Engineer: The target is a bacterial thiol-disulfide isomerase or thioredoxin: MKSLLSLLFIITLSSSTFGQDVLPKMQIETLDGDNISLSSISEDDQLVIVSLWATWCVPCKNELDAINDVYDDWVDETKVKLYAISVDDSRTVKRVRPLVSGKGWEFEVLLDTNSDLKRQLNAPTIPVTLLVRNNKILYRHSGYTPGSEDELYEKIIELSK

The starting design is a 63-residue minibinder: QPEPYDIDWDEFEDWLEENGYEFYFDEDGVVELLNADGEVDDDVFFDAMASFQEEEYLRRQQQ

This is the structural model for those sequences.
């Protein structure tokens, strides 16, 4: 008699570690077409918010609008800086500057037009929000629902002492 | 609300035609949508894209 097959399928999903513990070593483009080192945005103990977004991403724009409403207060309290890094590709990247100008967003905008940063962060969807200091990723959140910026604020305060 | 997926640009173009939008591609391959006056209008583009994404989201929920 032949033995029966094993029925116990415990599919243990390995926890993927989310992203990297540091920002990748790369150049990033400014709206003016200059390239800067990505690590330079968080040098000298500067706490930064990194937000991956695109012009076509409604929840991304809702998050950035909500942050813009309180951004002056966050800067005054903590000296945090926000870098909104667009993942718009060649089809949509020309819309970035006019949209930002029309929104009146006060934070900085950078371009990841080839999705190198998005890919290296393992961010299959946007928005993705990071807190970074000295190139170290200290907090990561994917997605946005109204009010999610309150958790981000609490983490900024915690990290600012 | 769930995060948006990557845009299927061929499907968006088909959707624009099905929904009666007027559009063209510029020299860089960027799709430009026209308003009722026949002028390029980024607000028309963003409104169309948001509608397309909402329909895509609802369709995926029913699969």
């Amino acid at each position: 008699m032949k033995s029966l097959l094993s029925l116990l399928f415990i599919i243990t999903l390995s926890s993927s570690t989310f992203g990297q513990d540091v920002l990748p070593k790369m150049q990033i483009e400014t709206l003016d077409g200059d390239n800067i080192s990505l690590s330079s945005i968080s040098e000298d103990d500067q706490l930064v918010i990194v937000s991956l977004w695109a012009t076509w991403c409604v929840p991304c724009k809702n998050e950035l609008d909500a942050i813009n409403d309180v951004y002056d207060d966050w800067v005054d309290e903590t000296k945090v800086k926000l870098y909104a890094i667009s993942v718009d590709d060649s089809r949509t990247v020309k819309r970035v500057r006019p949209l930002v100008s029309g929104k009146g967003w006060e934070f900085e905008v950078l371009l990841d037009t080839n999705s190198d940063l998005k890919r290296q962060l393992n961010a299959p969807t946007i928005p993705v929000t990071l807190l970074v200091r000295n190139n170290k990723i200290l907090y990561r959140h994917s997605g946005y629902t109204p009010g999610s910026e309150d958790e981000l604020y609490e983490k900024i305060i915690e990290l600012s002492k | 609300q769930p995060e948006p997926y990557d845009i299927d640009w061929d499907e968006f173009e088909d959707w624009l035609e099905e929904n009666g939008y007027e559009f063209y591609f510029d020299e860089d391959g960027v799709v430009e949508l026209l308003n009722a006056d026949g002028e390029v209008d980024d607000d028309v583009f963003f409104d169309a894209m948001a509608s397309f994404q909402e329909e895509e989201y609802l369709r995926r929920q029913q699969q």

Where is the site?

Analyst: It spans the target's Thr55 to Lys61, Asp89 to Leu99, Lys118, Pro124 to Pro127 and Ser142 to Thr145, mostly in loops and helices. All structures and binding outcomes here are computed rather than measured. Residues we mention up to position 53 are the binder's, and higher ones the target's.

Engineer: The first round is p.Asp42Phe. In the binder's second helix, Asp42 forms a salt bridge with target Arg95. Is that a gain or a loss for binding?

Analyst: A predicted loss, with no reliable placement of the binder. Phenylalanine cannot pair with arginine's positive charge, which probably matters here.

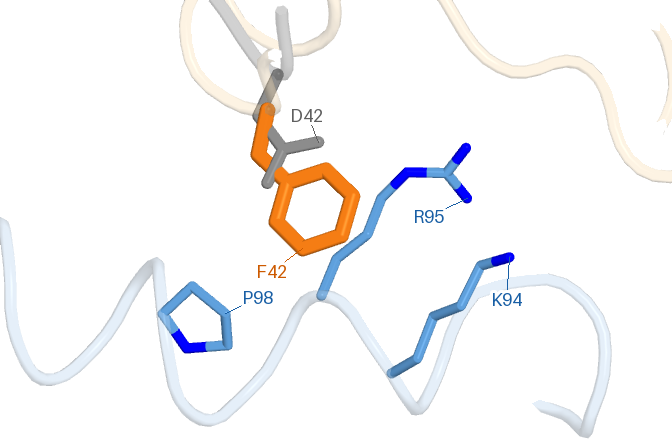
The p.Asp42Phe change near Lys94, Arg95 and Pro98, with the old side chain gray, the new one orange and target residues blue. In every panel, a dashed line is a polar contact in that particular model; the discussion ignores those that don't recur across predictions.

Engineer: In the same helix, Ala50 just grazes Val58. Does p.Ala50Glu lose affinity?

Analyst: No, predicted affinity is about the same. The longer glutamate rests against Val58 without evident benefit, so the parent sequence stays.

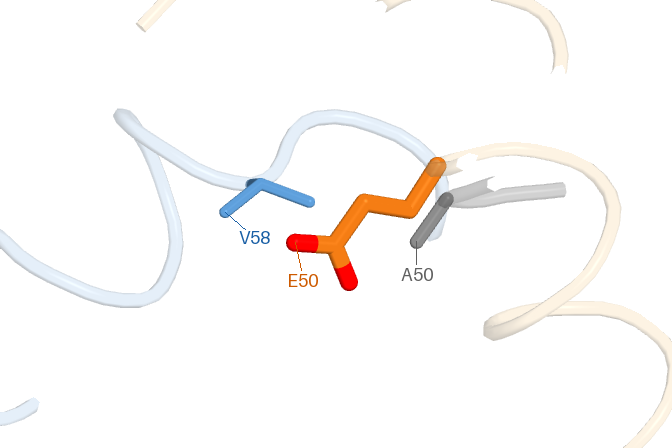
The p.Ala50Glu change beside Val58.

Engineer: Ile7, in the binder's opening loop, lies against Trp56. Keep or toss p.Ile7Pro?

Analyst: Keep; predicted binding improves, and this becomes the parent sequence. Proline still meets Trp56, and Tyr5 now reaches Thr125. Proline's ring restricts the backbone and may steady the loop.

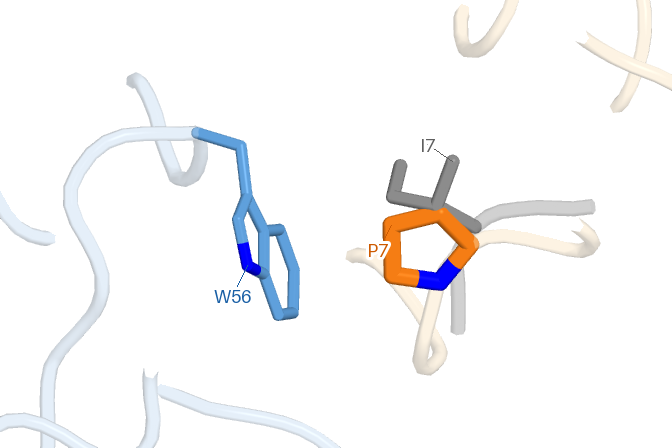
The p.Ile7Pro change beside Trp56.

Engineer: Pro7 touches Trp56, while Asp26, in the first strand, pairs with Lys94. How does p.Pro7Ala/p.Asp26Tyr fare?

Analyst: It is a large predicted loss. Alanine still touches Trp56, but tyrosine finds no lasting partner. Val31 gains contact with Arg91, while the Tyr5–Thr125, Val30–Arg91 and Glu32–Arg95 contacts disappear. A looser loop, the missing charge or both could be responsible.

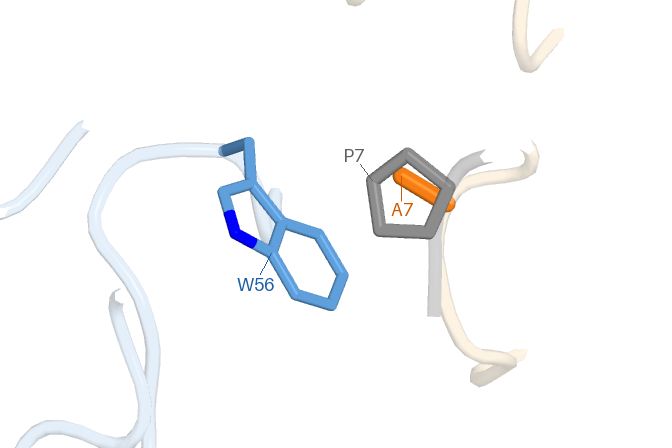
The p.Pro7Ala change beside Trp56.

Engineer: Pro2, near the binder's N-terminus, only brushes Pro59. Does p.Pro2Val cost affinity?

Analyst: No, modelled affinity holds, and the parent sequence stays. Valine is just as peripheral, though Val30 loses touch with Lys94.

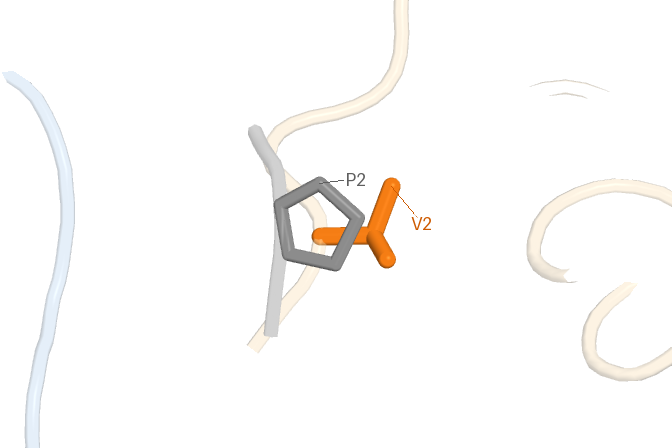
The p.Pro2Val change, with no target residue close enough to draw.

Engineer: Glu32, in the second strand, pairs with Lys94 and Arg95. Phe46, in the second helix, sits against Thr55, Arg95 and Leu99. Keep or toss p.Glu32Ser/p.Phe46Asn?

Analyst: Toss; predicted binding is far worse, with no dependable docking. A charge and an aromatic surface vanish together, so their shares cannot be separated.

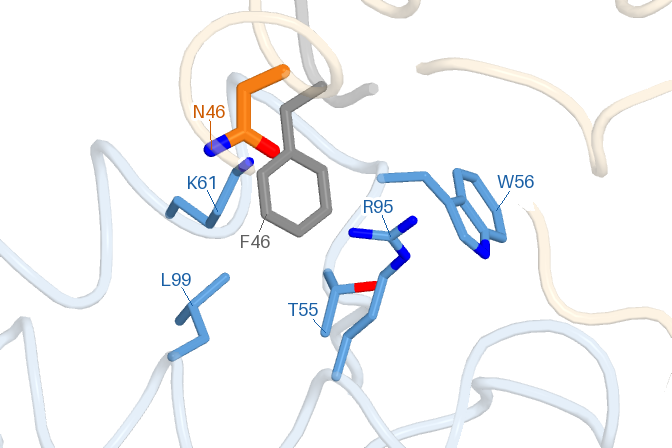
The p.Phe46Asn change near Thr55, Arg95 and Leu99.

Engineer: Take p.Glu32Arg/p.Phe45Ile. Glu32 has those salt bridges, and neighbouring the helix's Phe46, Phe45 leans on Thr92 and Arg95. Gain or loss?

Analyst: A large predicted loss, and the binder's position is uncertain. Arginine would bring positive charge to a positive patch, and isoleucine lacks the flat ring. Either might hurt.

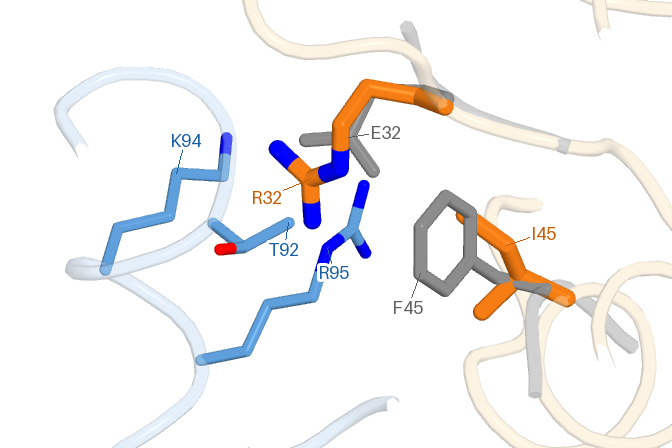
The p.Glu32Arg/p.Phe45Ile variant laid onto the parent pose, near Thr92, Lys94 and Arg95.

Engineer: Does p.Pro7Ile/p.Glu32Gln lose affinity? The old residues meet Trp56 and the Lys94–Arg95 pair, respectively.

Analyst: Yes, predicted affinity falls. Isoleucine retains Trp56, but neutral glutamine only skims Arg95. Asp28 picks up a salt bridge to Lys94 as Val30 leaves it. Undoing the earlier proline gain could explain the decline without any effect from glutamine.

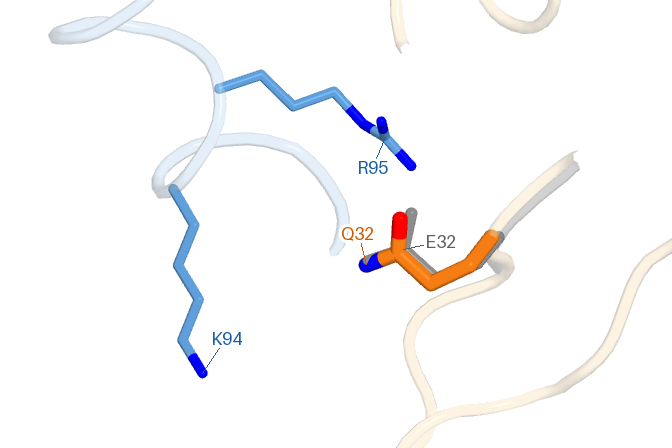
The p.Glu32Gln change near Lys94 and Arg95.

Engineer: Now p.Phe45Gln alone, replacing the ring against Thr92 and Arg95. Keep or toss?

Analyst: Toss; modelled binding worsens sharply, and no convincing complex emerges. A flexible polar side chain probably cannot replace that packing surface.

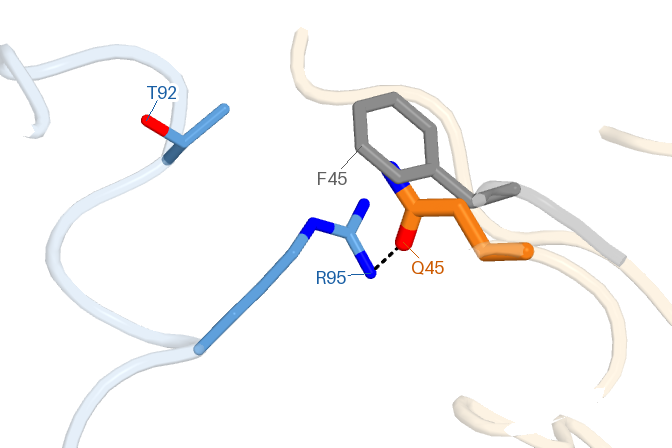
The p.Phe45Gln change near Thr92 and Arg95.

Engineer: With Pro7 on Trp56 and Asp26 bridging to Lys94, is p.Pro7Val/p.Asp26Thr a gain or a loss?

Analyst: A large predicted loss. Valine keeps the Trp56 contact, while threonine makes no consistent one. Both variants lacking Asp26 fare badly, suggesting its charge matters, but both also lack Pro7.

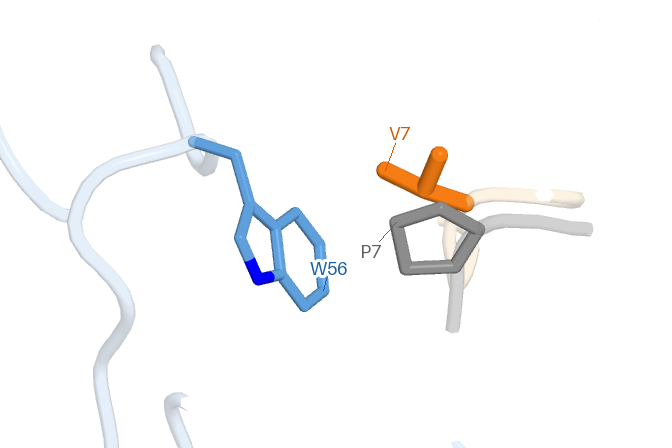
The p.Pro7Val change beside Trp56.

Engineer: Glu32 pairs with Lys94 and Arg95, and Gln53, in the second helix, makes only marginal contact with Trp56 in this parent sequence. Does p.Glu32Lys/p.Gln53Glu lose affinity?

Analyst: Yes, predicted affinity drops steeply, leaving no trustworthy pose. Repulsion between lysine and the positive patch is plausible, although Glu53 may contribute.

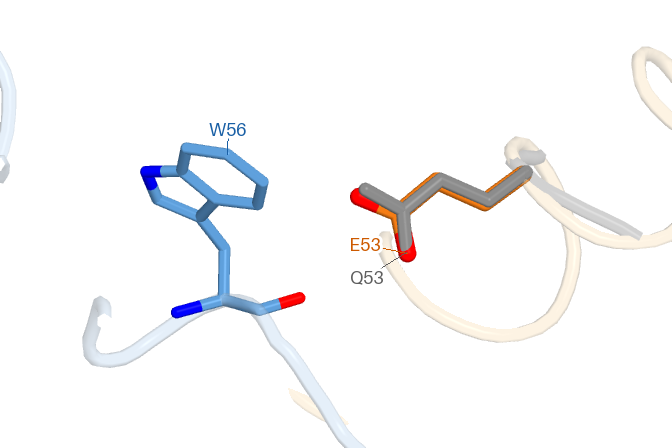
The p.Gln53Glu change beside Trp56, with the variant laid onto the parent pose.

Engineer: Keep or toss p.Pro7Leu, which alters only the proline against Trp56?

Analyst: Toss; predicted binding worsens. Leucine still touches Trp56 and Val31 gains a backbone hydrogen bond with Arg91, but Tyr5–Thr125 and Asp26–Lys94 are lost. Every residue tried at position 7 reaches Trp56, so proline's advantage probably lies in shaping the backbone.

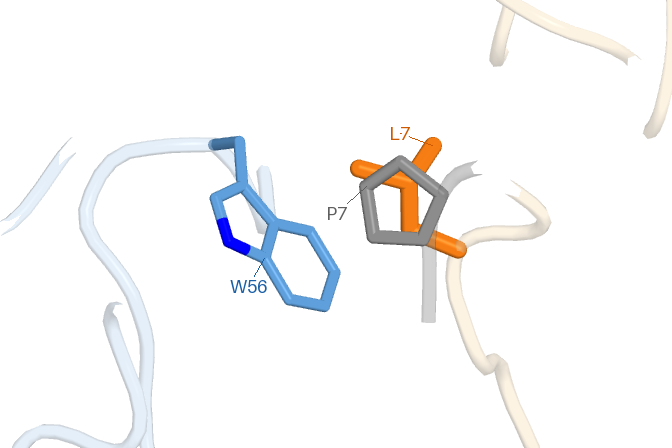
The p.Pro7Leu change beside Trp56.

Engineer: The p.Phe45Tyr change adds a hydroxyl to the ring on Thr92 and Arg95. Gain or loss?

Analyst: A large predicted loss, without a credible docked position. Since glutamine also fares badly, this spot may need a nonpolar ring of just phenylalanine's size.

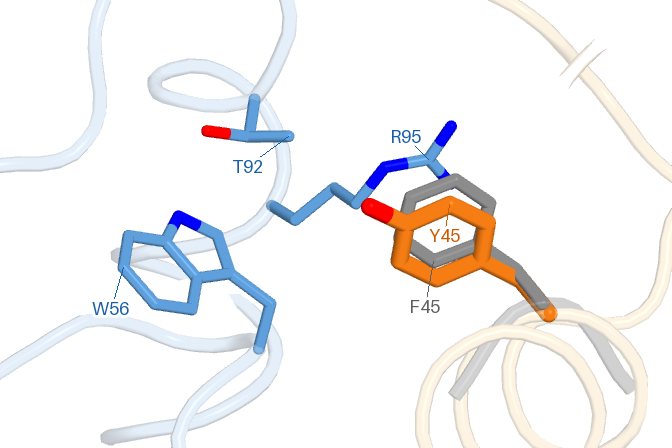
The p.Phe45Tyr variant laid onto the parent pose, near Trp56, Thr92 and Arg95.

Engineer: Pro4, in the opening loop, covers Trp56, Cys57 and Pro59, while Phe46 meets Thr55, Arg95 and Leu99. Does p.Pro4Val/p.Phe46Tyr lose affinity?

Analyst: No, predicted affinity rises greatly, giving a new parent sequence. Both residues retain those partners. Val4 adds a backbone hydrogen bond with Ile126, and Pro2 gains one with Tyr144. Unlike proline, valine has a backbone NH to donate, which may help secure the loop. Tyrosine's share is unresolved.

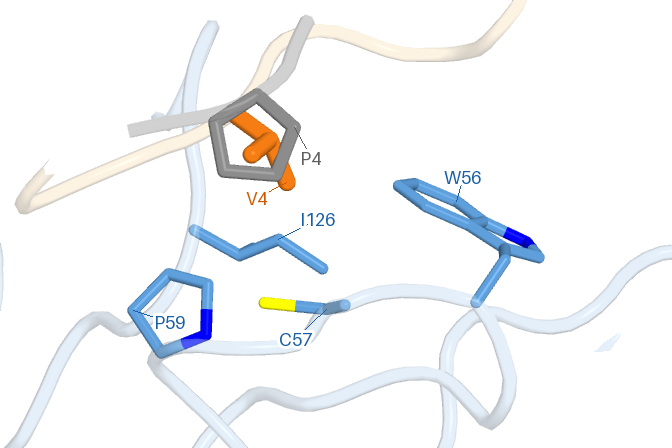
The p.Pro4Val change among Trp56, Cys57, Pro59 and Ile126.

Engineer: Val4 has those contacts, and adjacent Glu3 touches and hydrogen-bonds to Thr125. Keep or toss p.Glu3Ile/p.Val4Trp?

Analyst: Toss; computed binding worsens. Isoleucine touches Thr125 without the hydrogen bond. Tryptophan keeps valine's contacts and adds Val58, but Gln53 loses its hydrogen bond to Trp56's backbone. The lost polar bonds or the added bulk could be the cost.

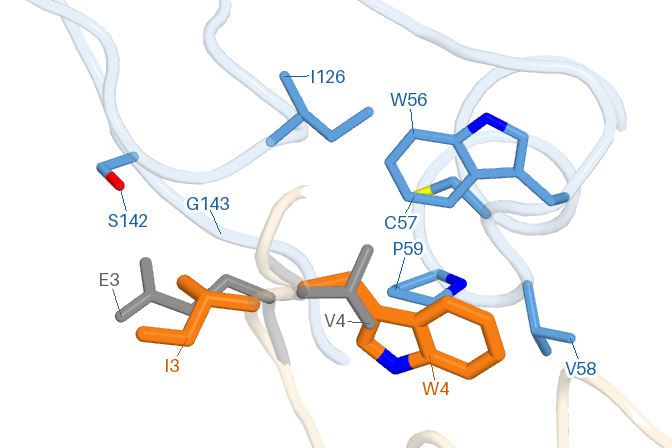
The p.Glu3Ile/p.Val4Trp changes near Trp56, Cys57, Val58, Pro59 and Ile126.

Engineer: In the second strand, Val30 touches Arg91 and Lys94, and Val31's backbone hydrogen-bonds to Arg95. Is p.Val30Ala/p.Val31Leu a gain or a loss?

Analyst: A predicted gain, and it becomes the parent sequence. Ala30 touches only Lys94, while Leu31 keeps the Arg95 bond and adds a backbone bond with Arg91. Trp9 and Phe45 now reach Trp56, and Asp42 nestles against Arg95. Together the changes may seat the binder more closely.

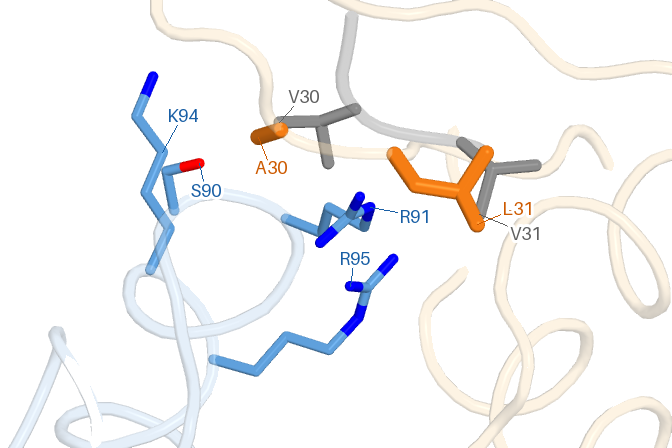
The p.Val30Ala/p.Val31Leu changes near Arg91, Lys94 and Arg95.

Engineer: Pro2 now shares a backbone hydrogen bond with Tyr144. Does p.Pro2Trp lose affinity?

Analyst: No, predicted affinity is essentially preserved, and the parent sequence stays. Tryptophan keeps that bond and adds contact with Thr145. As with valine, the side chain seems to matter little.

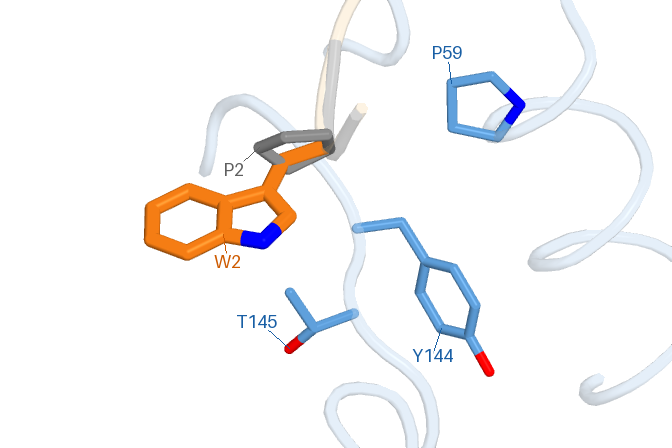
The p.Pro2Trp change near Pro59, Tyr144 and Thr145.

Engineer: Ala30 rests on Lys94, and Tyr46 on Thr55, Arg95 and Leu99. Keep or toss p.Ala30Glu/p.Tyr46Phe?

Analyst: Toss; predicted binding worsens. Glutamate adds a salt bridge to Lys94 and phenylalanine keeps tyrosine's partners. However, the Leu31–Arg91 bond goes, as does the packing of Asp42 on Arg95 and Phe45 on Trp56. A larger residue at 30 may undo the close seating, or the hydroxyl may matter.

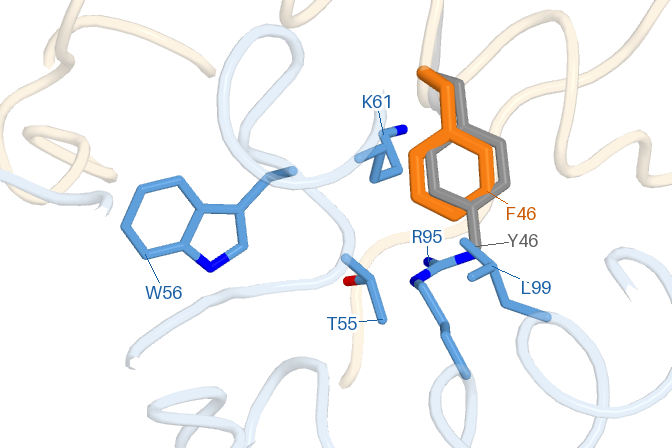
The p.Tyr46Phe change near Thr55, Arg95 and Leu99.

Engineer: Which design comes out best overall?

Analyst: The one carrying p.Pro4Val/p.Ile7Pro/p.Val30Ala/p.Val31Leu/p.Phe46Tyr, predicted to bind far better than the start, with a confidently modelled interface: QPEVYDPDWDEFEDWLEENGYEFYFDEDGALELLNADGEVDDDVFYDAMASFQEEEYLRRQQQ

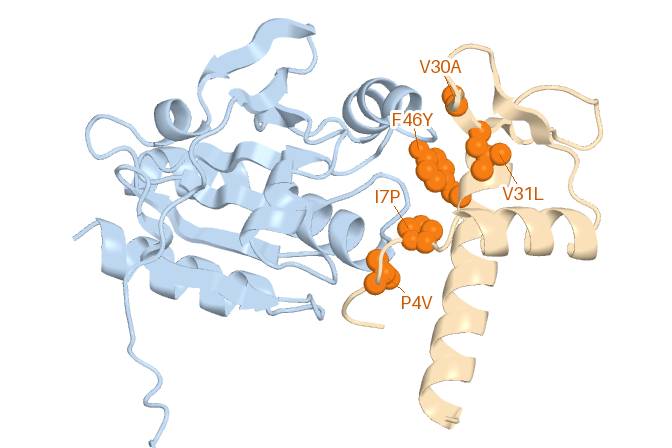
The final complex, with the target pale blue, the binder pale orange and side chains differing from the start as orange spheres.

Engineer: What does this target want from a binder?

Analyst: The predictions favor nonpolar packing around target Trp56, supplied by binder Val4, Pro7, Trp9, Phe45 and Met49. The opening loop does best with rigid proline at 7 and backbone hydrogen bonds from positions 2 and 4 to Tyr144 and Ile126.

They also favor acidic partners for the target's positive charges: Asp26 and Asp28 at Lys94, Glu32 and Asp42 at Arg95, and Asp6 at Lys118. Of these, only Asp42 is tested alone. Phenylalanine is preferred at 45, while Tyr46 and the Ala30–Leu31 pair have support only in combinations.

The predictions argue against replacing Pro7 or Phe45, even with tyrosine at 45, and against removing Asp42's charge. Less certainly, they disfavor losing Asp26 or putting a positive residue at 32. Extra contact alone is no guide, since enlarging position 2 or 50 brings no predicted gain.